Q: A glutamate on a strand of this target forms backbone hydrogen bonds with the CDR2 loop of a designed nanobody. The target is a TF-B3 domain-containing protein from Vigna, possibly just one domain of it.

Target: MRSNSNESQNFEGSSDNCFCYQECLIHENDHNASYSPHLANYRNYVLYHSEERIEKKLTKSDVNVNLNRLLFNKKEVEKYFLPMLKAEDDIEEGVEVCAYDDDGNLYSLIFKKWANKYYVLNGEWKIVFENHKLQIDDMIKTWMFRHSKHTKLCLALEFEKIERQS

Starting nanobody: QVKLQQSGGGLVQPGGSLRLSCAASESISGPFTMGWYRQAPGNQRELVATIGRLGITKYADSVKGRFTISRDNAKNTVYLQMNNLEPGDTAVYYCNLKLPRGIFDDDEYWGQGTQVTVSS

Backbone model:
Amino acid sequence: MRSNSNESQNFEGSSDNCFCYQECLIHENDHNASYSPHLANYRNYVLYHSEERIEKKLTKSDVNVNLNRLLFNKKEVEKYFLPMLKAEDDIEEGVEVCAYDDDGNLYSLIFKKWANKYYVLNGEWKIVFENHKLQIDDMIKTWMFRHSKHTKLCLALEFEKIERQS
Amino acid sequence: QVKLQQSGGGLVQPGGSLRLSCAASESISGPFTMGWYRQAPGNQRELVATIGRLGITKYADSVKGRFTISRDNAKNTVYLQMNNLEPGDTAVYYCNLKLPRGIFDDDEYWGQGTQVTVSS
Repeated sequence: MRSNSNESQNFEGSSDNCFCYQECLIHENDHNASYSPHLANYRNYVLYHSEERIEKKLTKSDVNVNLNRLLFNKKEVEKYFLPMLKAEDDIEEGVEVCAYDDDGNLYSLIFKKWANKYYVLNGEWKIVFENHKLQIDDMIKTWMFRHSKHTKLCLALEFEKIERQS
Repeated sequence: QVKLQQSGGGLVQPGGSLRLSCAASESISGPFTMGWYRQAPGNQRELVATIGRLGITKYADSVKGRFTISRDNAKNTVYLQMNNLEPGDTAVYYCNLKLPRGIFDDDEYWGQGTQVTVSS
């Protein structure tokens, strides 16, 4: 059981960093500022979370079935996602994350530094964009958190599709 | 539900090697994490090594470079190769499986434990 050692942030008395995160500071009537509505159901399962979501307009390559990767902005990852890693996480080898979408589906993704300068998600990323029929110029929003119970690093995935003529 | 059957362990001299195995009773789907924890007398149980569904490994600092975790997907079995053992590695080693089922539902399973003793 990992209840005591690799995070300085337990729910037992040493959780100041947890209480500084957006989930801990959100009031019920403040949901339009930076709080994702679908994450309201997750409040009790978030140990701590990234300060901000990373939002990206999907490129042709992000939804290419043969590439199977979502590329992030380097500065945003370094500012918002890298602080979420534990000492034993090796971003060069990759960090397995559990991803949840709005429908409650689970995906296995790998958060990885690629070619010594890019940050990507791969693993089951193709399944994500196929299930949600994501296309170029759709928006994805990713919010990183540490699950309070199983303590695996997680992502909450939200999508905004642009309106298209049929 | 899922059962974890451990094998391996025993008595070895400092500098020696052992290999632990942990077999899951069934195929595991979803974003699992599997691995080993250890507990010496008078101490809390501590992480040794884990491996995830997609093969990413993690190691405690105290065992990096000496221990290697691996998985045989066909046999639903993880292995811990322990080299250059030290007396401080003496402990009961427990296999662990963490299995998220959904954000509100997750399972955790433990093996029966196996003694590793490193003694001159």

How should I read the edits?

A: All structures and outcomes here are computed by a structural model, so they are plausible but unconfirmed by measurement. Edits are always to the binder, and numbering runs sequentially along each chain, without an antibody scheme.

Q: What does P100V, in CDR3, do?

A: It comes out far ahead in the prediction and is kept. The proline rests against target C98 and H150; valine holds on to both and also reaches target L106. Its branched, nonpolar side chain probably fills this patch more fully.

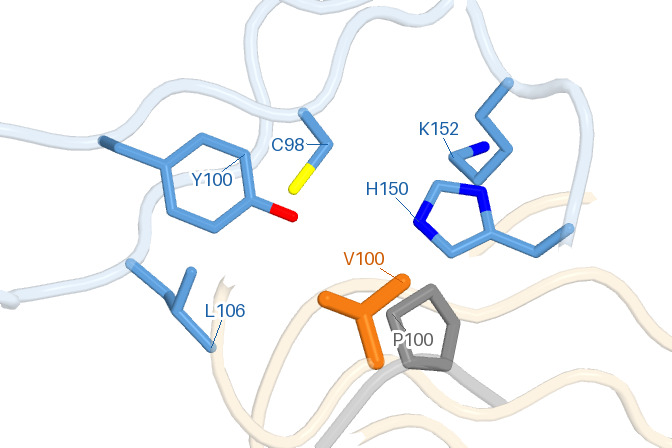
P100V near target C98, Y100, L106, H150 and K152, with the old side chain gray, the new one orange and target residues blue. Throughout, dashed lines are the polar contacts of just the one model drawn; the text counts only contacts that most of the models share.

Q: And L54V, in CDR2?

A: That candidate falls behind the best design so far, so leucine stays. Valine keeps the backbone hydrogen bond to target E96 and still meets S108 and I110, but the shorter side chain misses target L109 and G123. Binder V100 also loses its contacts, so the cost may extend beyond CDR2.

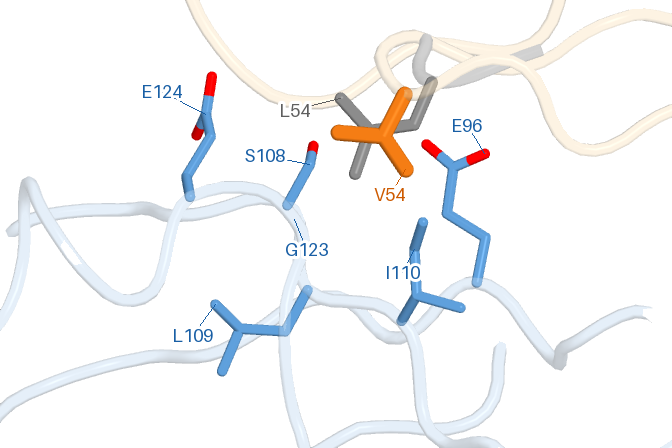
L54V beside target E96, S108, L109, I110 and G123.

Q: How does I56L+R101K fare?

A: It comes out behind and is dropped. In CDR2, leucine meets target G94, E96 and I110 as isoleucine does, and adds V95. In CDR3, either side chain at 101 only grazes target L106. These contacts don't explain the setback, and neither edit is tested alone.

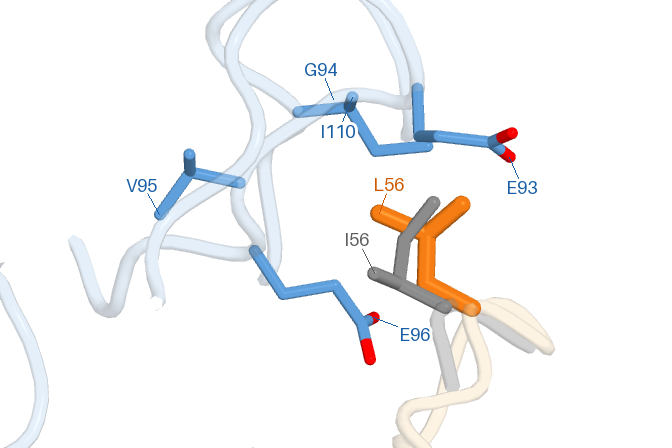
I56L beside target G94, V95, E96 and I110.

Q: What about T33R+F104L, in CDR1 and CDR3?

A: The prediction puts it far behind, and neither edit is kept. Arginine trades the threonine's hydrogen bond to target K152 for a salt bridge with target E96, while binder R53 and L54 lose their backbone hydrogen bonds to that glutamate. At 104, phenylalanine lies against target F11, N41, Y42 and Y45, whereas leucine reaches only Y45. Either loss could matter.

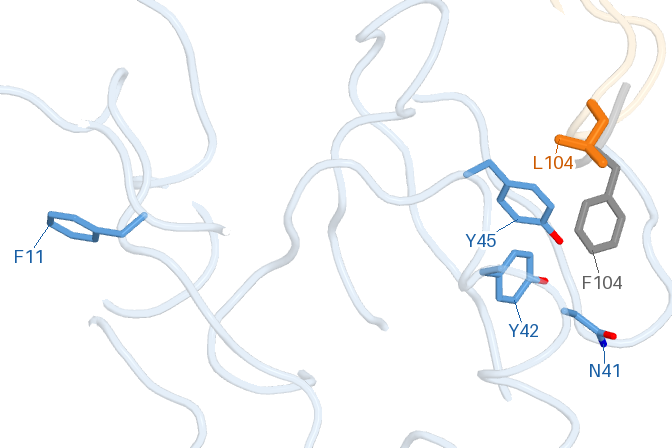
F104L near target F11, N41, Y42 and Y45.

Q: What happens with F104E?

A: This candidate comes out ahead and becomes the best design so far. Glutamate gives up target F11 and N41 but stays against the helix residues Y42 and Y45. A polar side chain may be comfortable beside these tyrosines, though the contacts alone don't account for the gain.

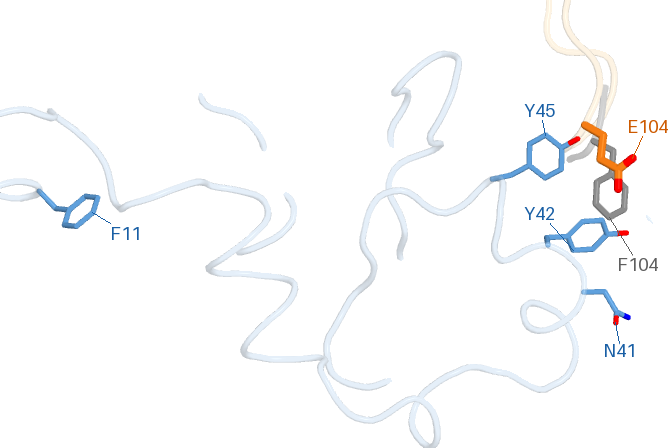
F104E near target F11, N41, Y42 and Y45.

Q: And G52R, in CDR2?

A: It lands behind, so glycine remains. Glycine hardly reaches target E96, while arginine hydrogen-bonds to that residue's backbone and leans on both it and target K152. However, the nanobody shifts: binder I56 leaves target G94, binder K58 loses its salt bridge to target D89, and binder V100 leaves target C98. Making room for the long side chain seems to cost more than it brings.

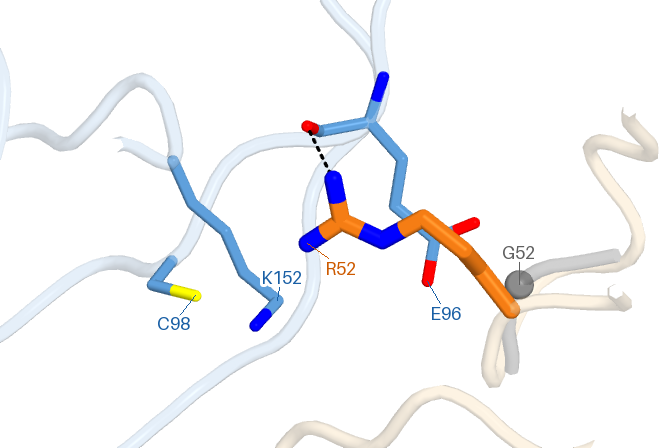
G52R with target E96, C98 and K152.

Q: Where does V100Y+G102S, both in CDR3, end up?

A: Ahead in the prediction, and both edits carry forward. The new tyrosine keeps target C98 and H150 and exchanges L106 for K152, whose hydrogen bond to binder T33 disappears. Serine, like glycine, only brushes target L106 and the target's own Y100. An aromatic ring can lie well against histidine and the carbon chain of lysine, but serine could also alter the loop, so the credit belongs to the pair.

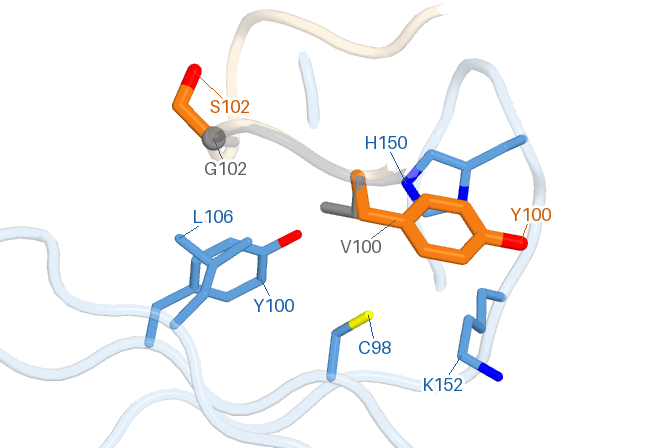
V100Y+G102S among target C98, Y100, L106, H150 and K152.

Q: Does M34V, in CDR1, change anything?

A: It comes out about level, and methionine is retained. Neither side chain makes lasting contact with the target, which fits the lack of effect.

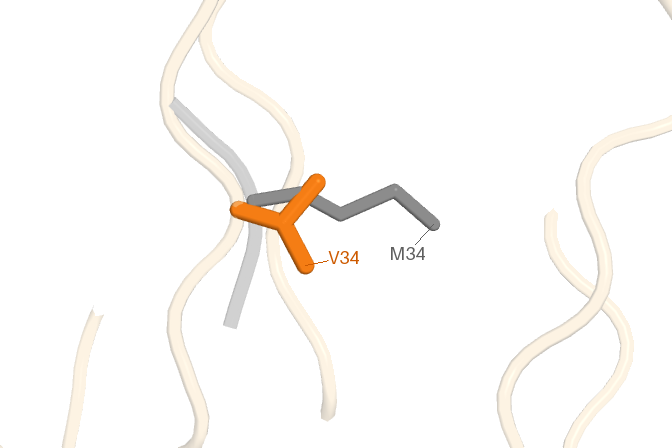
M34V, with no target residue near enough to be drawn.

Q: How about K98L, in CDR3?

A: The prediction is roughly a tie, so lysine stays. Lysine has no consistent partner on the target, whereas leucine settles against target H150. That added contact brings no evident advantage.

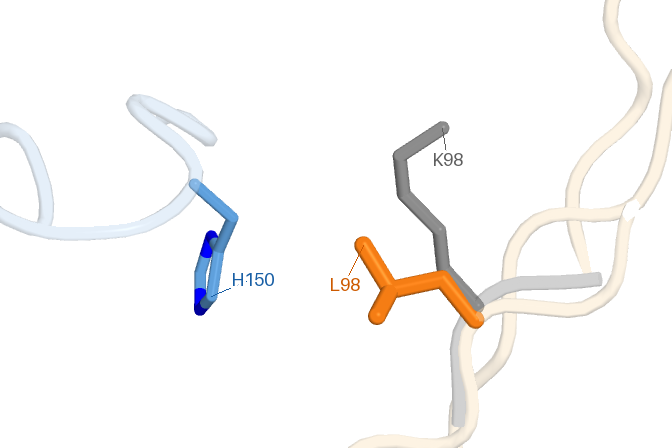
K98L next to target H150.

Q: What comes of R53K+D106T?

A: The pair moves ahead and is adopted. In CDR2, lysine does what arginine does: it makes a backbone hydrogen bond to target E96, touches S108 and forms a salt bridge with E124. In CDR3, threonine remains against target H150 but gives up the aspartate's contact and salt bridge with target K149. Nothing in these contacts explains the gain or shows which edit supplies it.

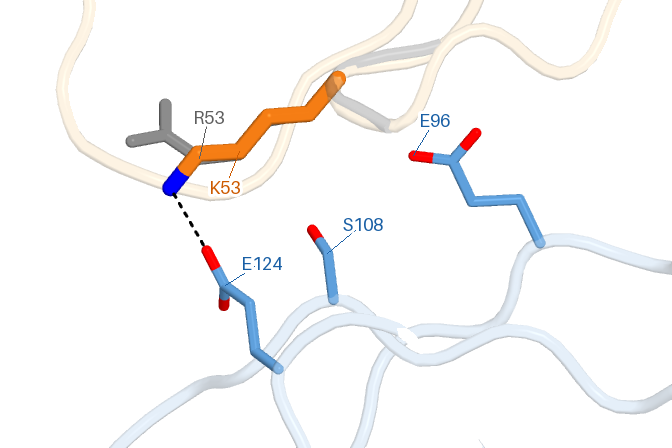
R53K with target E96, S108 and E124.

Q: And Y100Q in the binder?

A: It comes out behind, leaving tyrosine in place. Glutamine still meets target C98 and H150, and even hydrogen-bonds to H150, but no longer lies against target K152. Binder T33 regains its hydrogen bond to that lysine, and binder I103 picks up target Y45. Meanwhile binder P31, K53 and E104 lose touch with target Y107, S108 and Y42, respectively. Together with the valine result, this suggests that well-fitted nonpolar surface matters more here than hydrogen bonding.

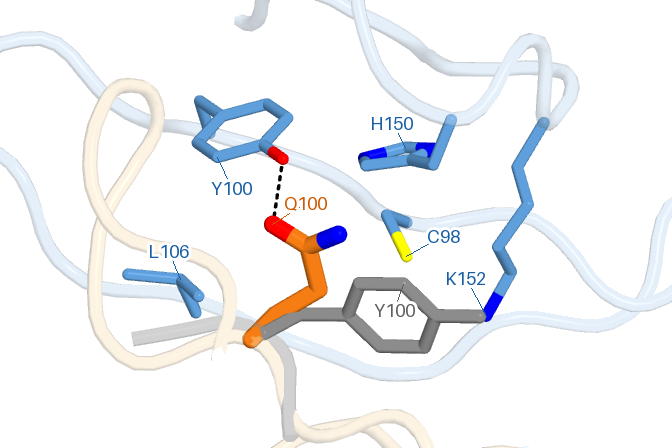
Binder Y100Q among target C98, Y100, L106, H150 and K152.

Q: What about its neighbour, with R101Y?

A: That candidate trails far behind and is discarded. Both side chains merely skim target L106, yet the nanobody shifts. Binder I56 loses its backbone hydrogen bond to target E96, binder E104 leaves target Y42, and binder P31 slides from target Y107 to C98 and S108. Position 101 may influence the shape of CDR3 despite its small direct role.

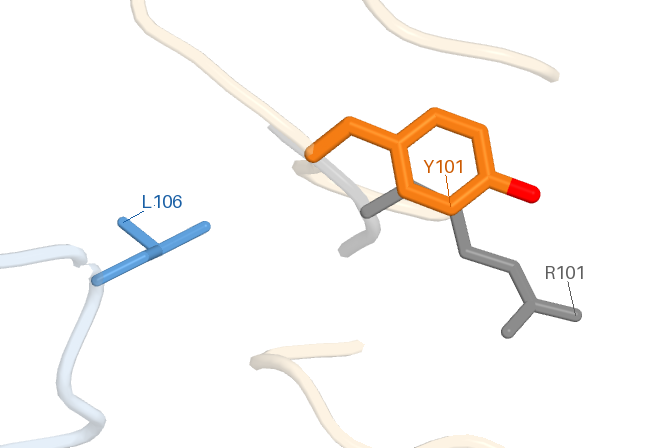
R101Y near target L106.

Q: How does K58L+T106I do?

A: It finishes far behind in the prediction, so both are set aside. The nanobody sits on the target differently. Leucine in CDR2 cannot form the lysine's salt bridge with target D89 and meets target I127 instead. Isoleucine in CDR3 loses the threonine's contact with target H150 and finds no stable replacement. The polar residues may help set the orientation, but their roles can't be separated here.

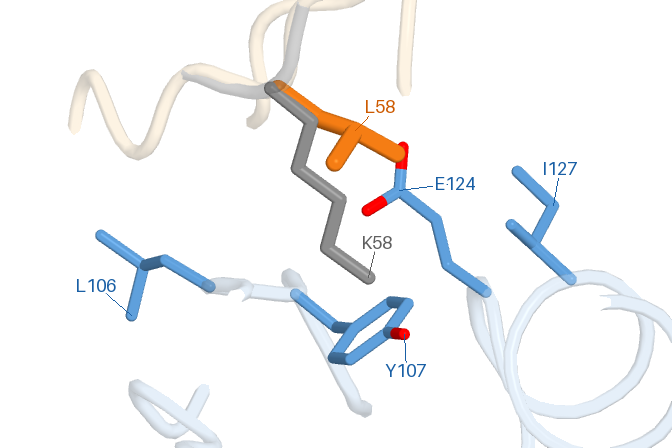
K58L, with the old binder laid onto the new pose, near target L106, Y107, E124 and I127.

Q: And G52K+S102E?

A: It comes out far behind and is not kept. Beforehand, glycine only brushes target E96, and serine target Y100 and L106. With the charged replacements, the model cannot place the nanobody reliably, so there are no new contacts to read. Crowding at 52 would agree with G52R, although the glutamate could also contribute.

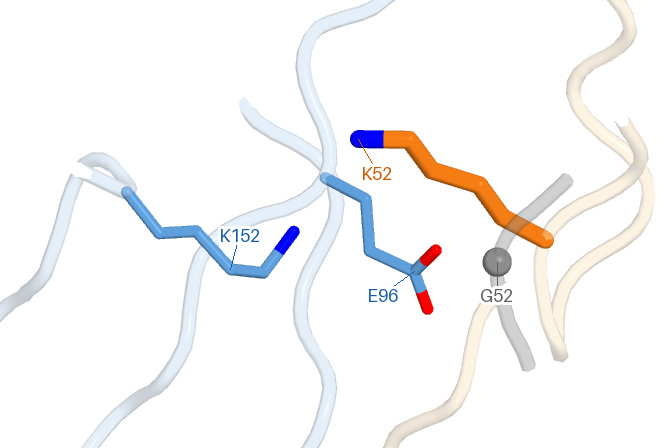
G52K near target E96 and K152.

Q: What does L54R+I56L do to CDR2?

A: The prediction leaves it far behind, and the best design so far stands. Binder L54 and I56 normally cover the target's strands around E96 and I110 and both hydrogen-bond to E96 through the backbone; the variant has no dependable placement. A long, charged arginine may fit poorly in the leucine's snug site, but I56L also appears in an earlier candidate that falls behind, so neither can take sole blame.

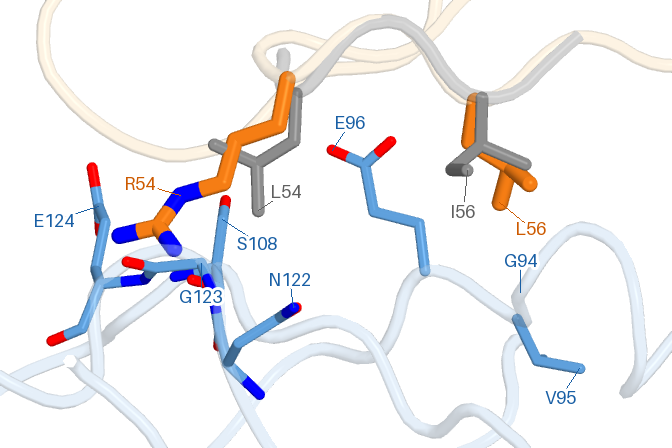
L54R+I56L laid onto the earlier design's pose, near target G94, V95, E96, S108, G123 and E124.

Q: How about I56V+S102V?

A: This pair also ends far behind and is dropped. The smaller V56 keeps touching target E96 and I110, but loses G94 and the backbone hydrogen bond to E96. CDR3 rearranges: V102 meets target Y42 and Y100 and makes a backbone hydrogen bond to H147, while binder R101 gains such bonds to target H147 and H150. Binder I103, however, leaves target Y100 and F145, and binder P31 trades target Y107 for C98. The new contacts apparently fail to replace what the isoleucines provide.

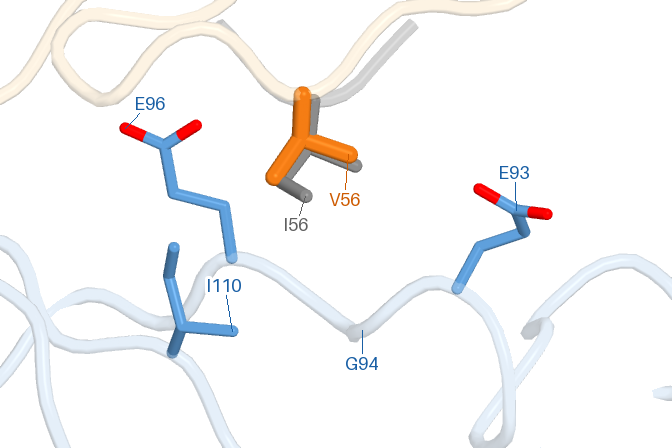
I56V beside target E93, G94, E96 and I110.

Q: What does L54V do on the present background?

A: It comes out about even, so leucine is retained. Valine again loses target L109 and preserves the backbone hydrogen bond to E96, but now keeps G123 and adds E124. Binder K53 also presses against target E124, and binder I103 gains target Y45. Since the same edit falls behind earlier, its cost seems to depend on the rest of the interface.

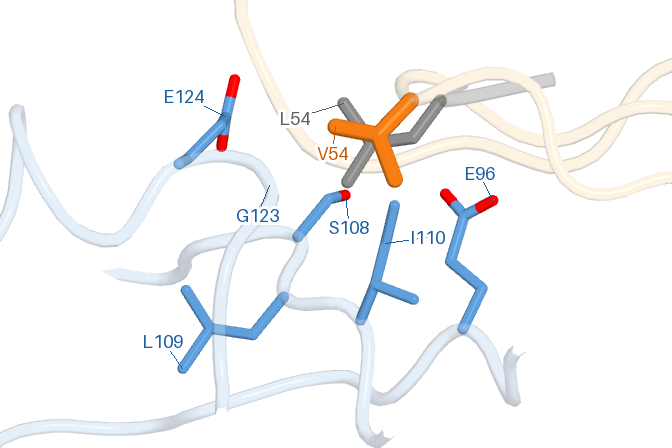
L54V beside target E96, S108, L109, I110, G123 and E124.

Q: Which design is best overall?

A: The one carrying R53K+P100Y+G102S+F104E+D106T. It comes out far ahead of the starting nanobody, and its interface is predicted with confidence.

Final nanobody: QVKLQQSGGGLVQPGGSLRLSCAASESISGPFTMGWYRQAPGNQRELVATIGKLGITKYADSVKGRFTISRDNAKNTVYLQMNNLEPGDTAVYYCNLKLYRSIEDTDEYWGQGTQVTVSS

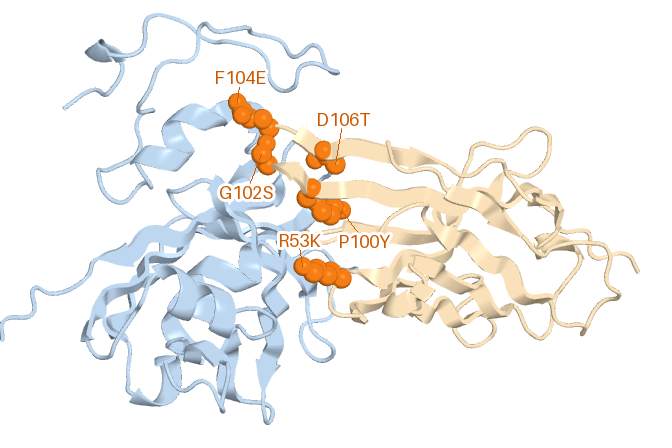
The whole final complex, with the target pale blue, the binder pale orange and side chains that differ from the start as orange spheres.

Q: So what does this target want from a binder?

A: The predictions favor a CDR2 whose residues 53, 54 and 56 make backbone hydrogen bonds with target E96. They favor nonpolar side chains over target I110, with leucine at 54 and isoleucine at 56, and positive charges at 53 and 58 facing target E124 and D89. In CDR1, P31 rests on target L106 and Y107.

In CDR3, they prefer tyrosine at 100 against target C98, H150 and K152, and retain isoleucine at 103 among the target's aromatic Y42, Y100 and F145, with a backbone hydrogen bond to H147. Glutamate is preferred to phenylalanine at 104, beside target Y42 and Y45. Binder K53, Y100, S102 and T106 all arrive in pairs, and only the tyrosine has support from a single edit.

The predictions argue against long side chains at 52, glutamine at 100 and tyrosine at 101. More broadly, they disfavor new hydrogen bonds or salt bridges that come at the price of dislodging the contacts already in place.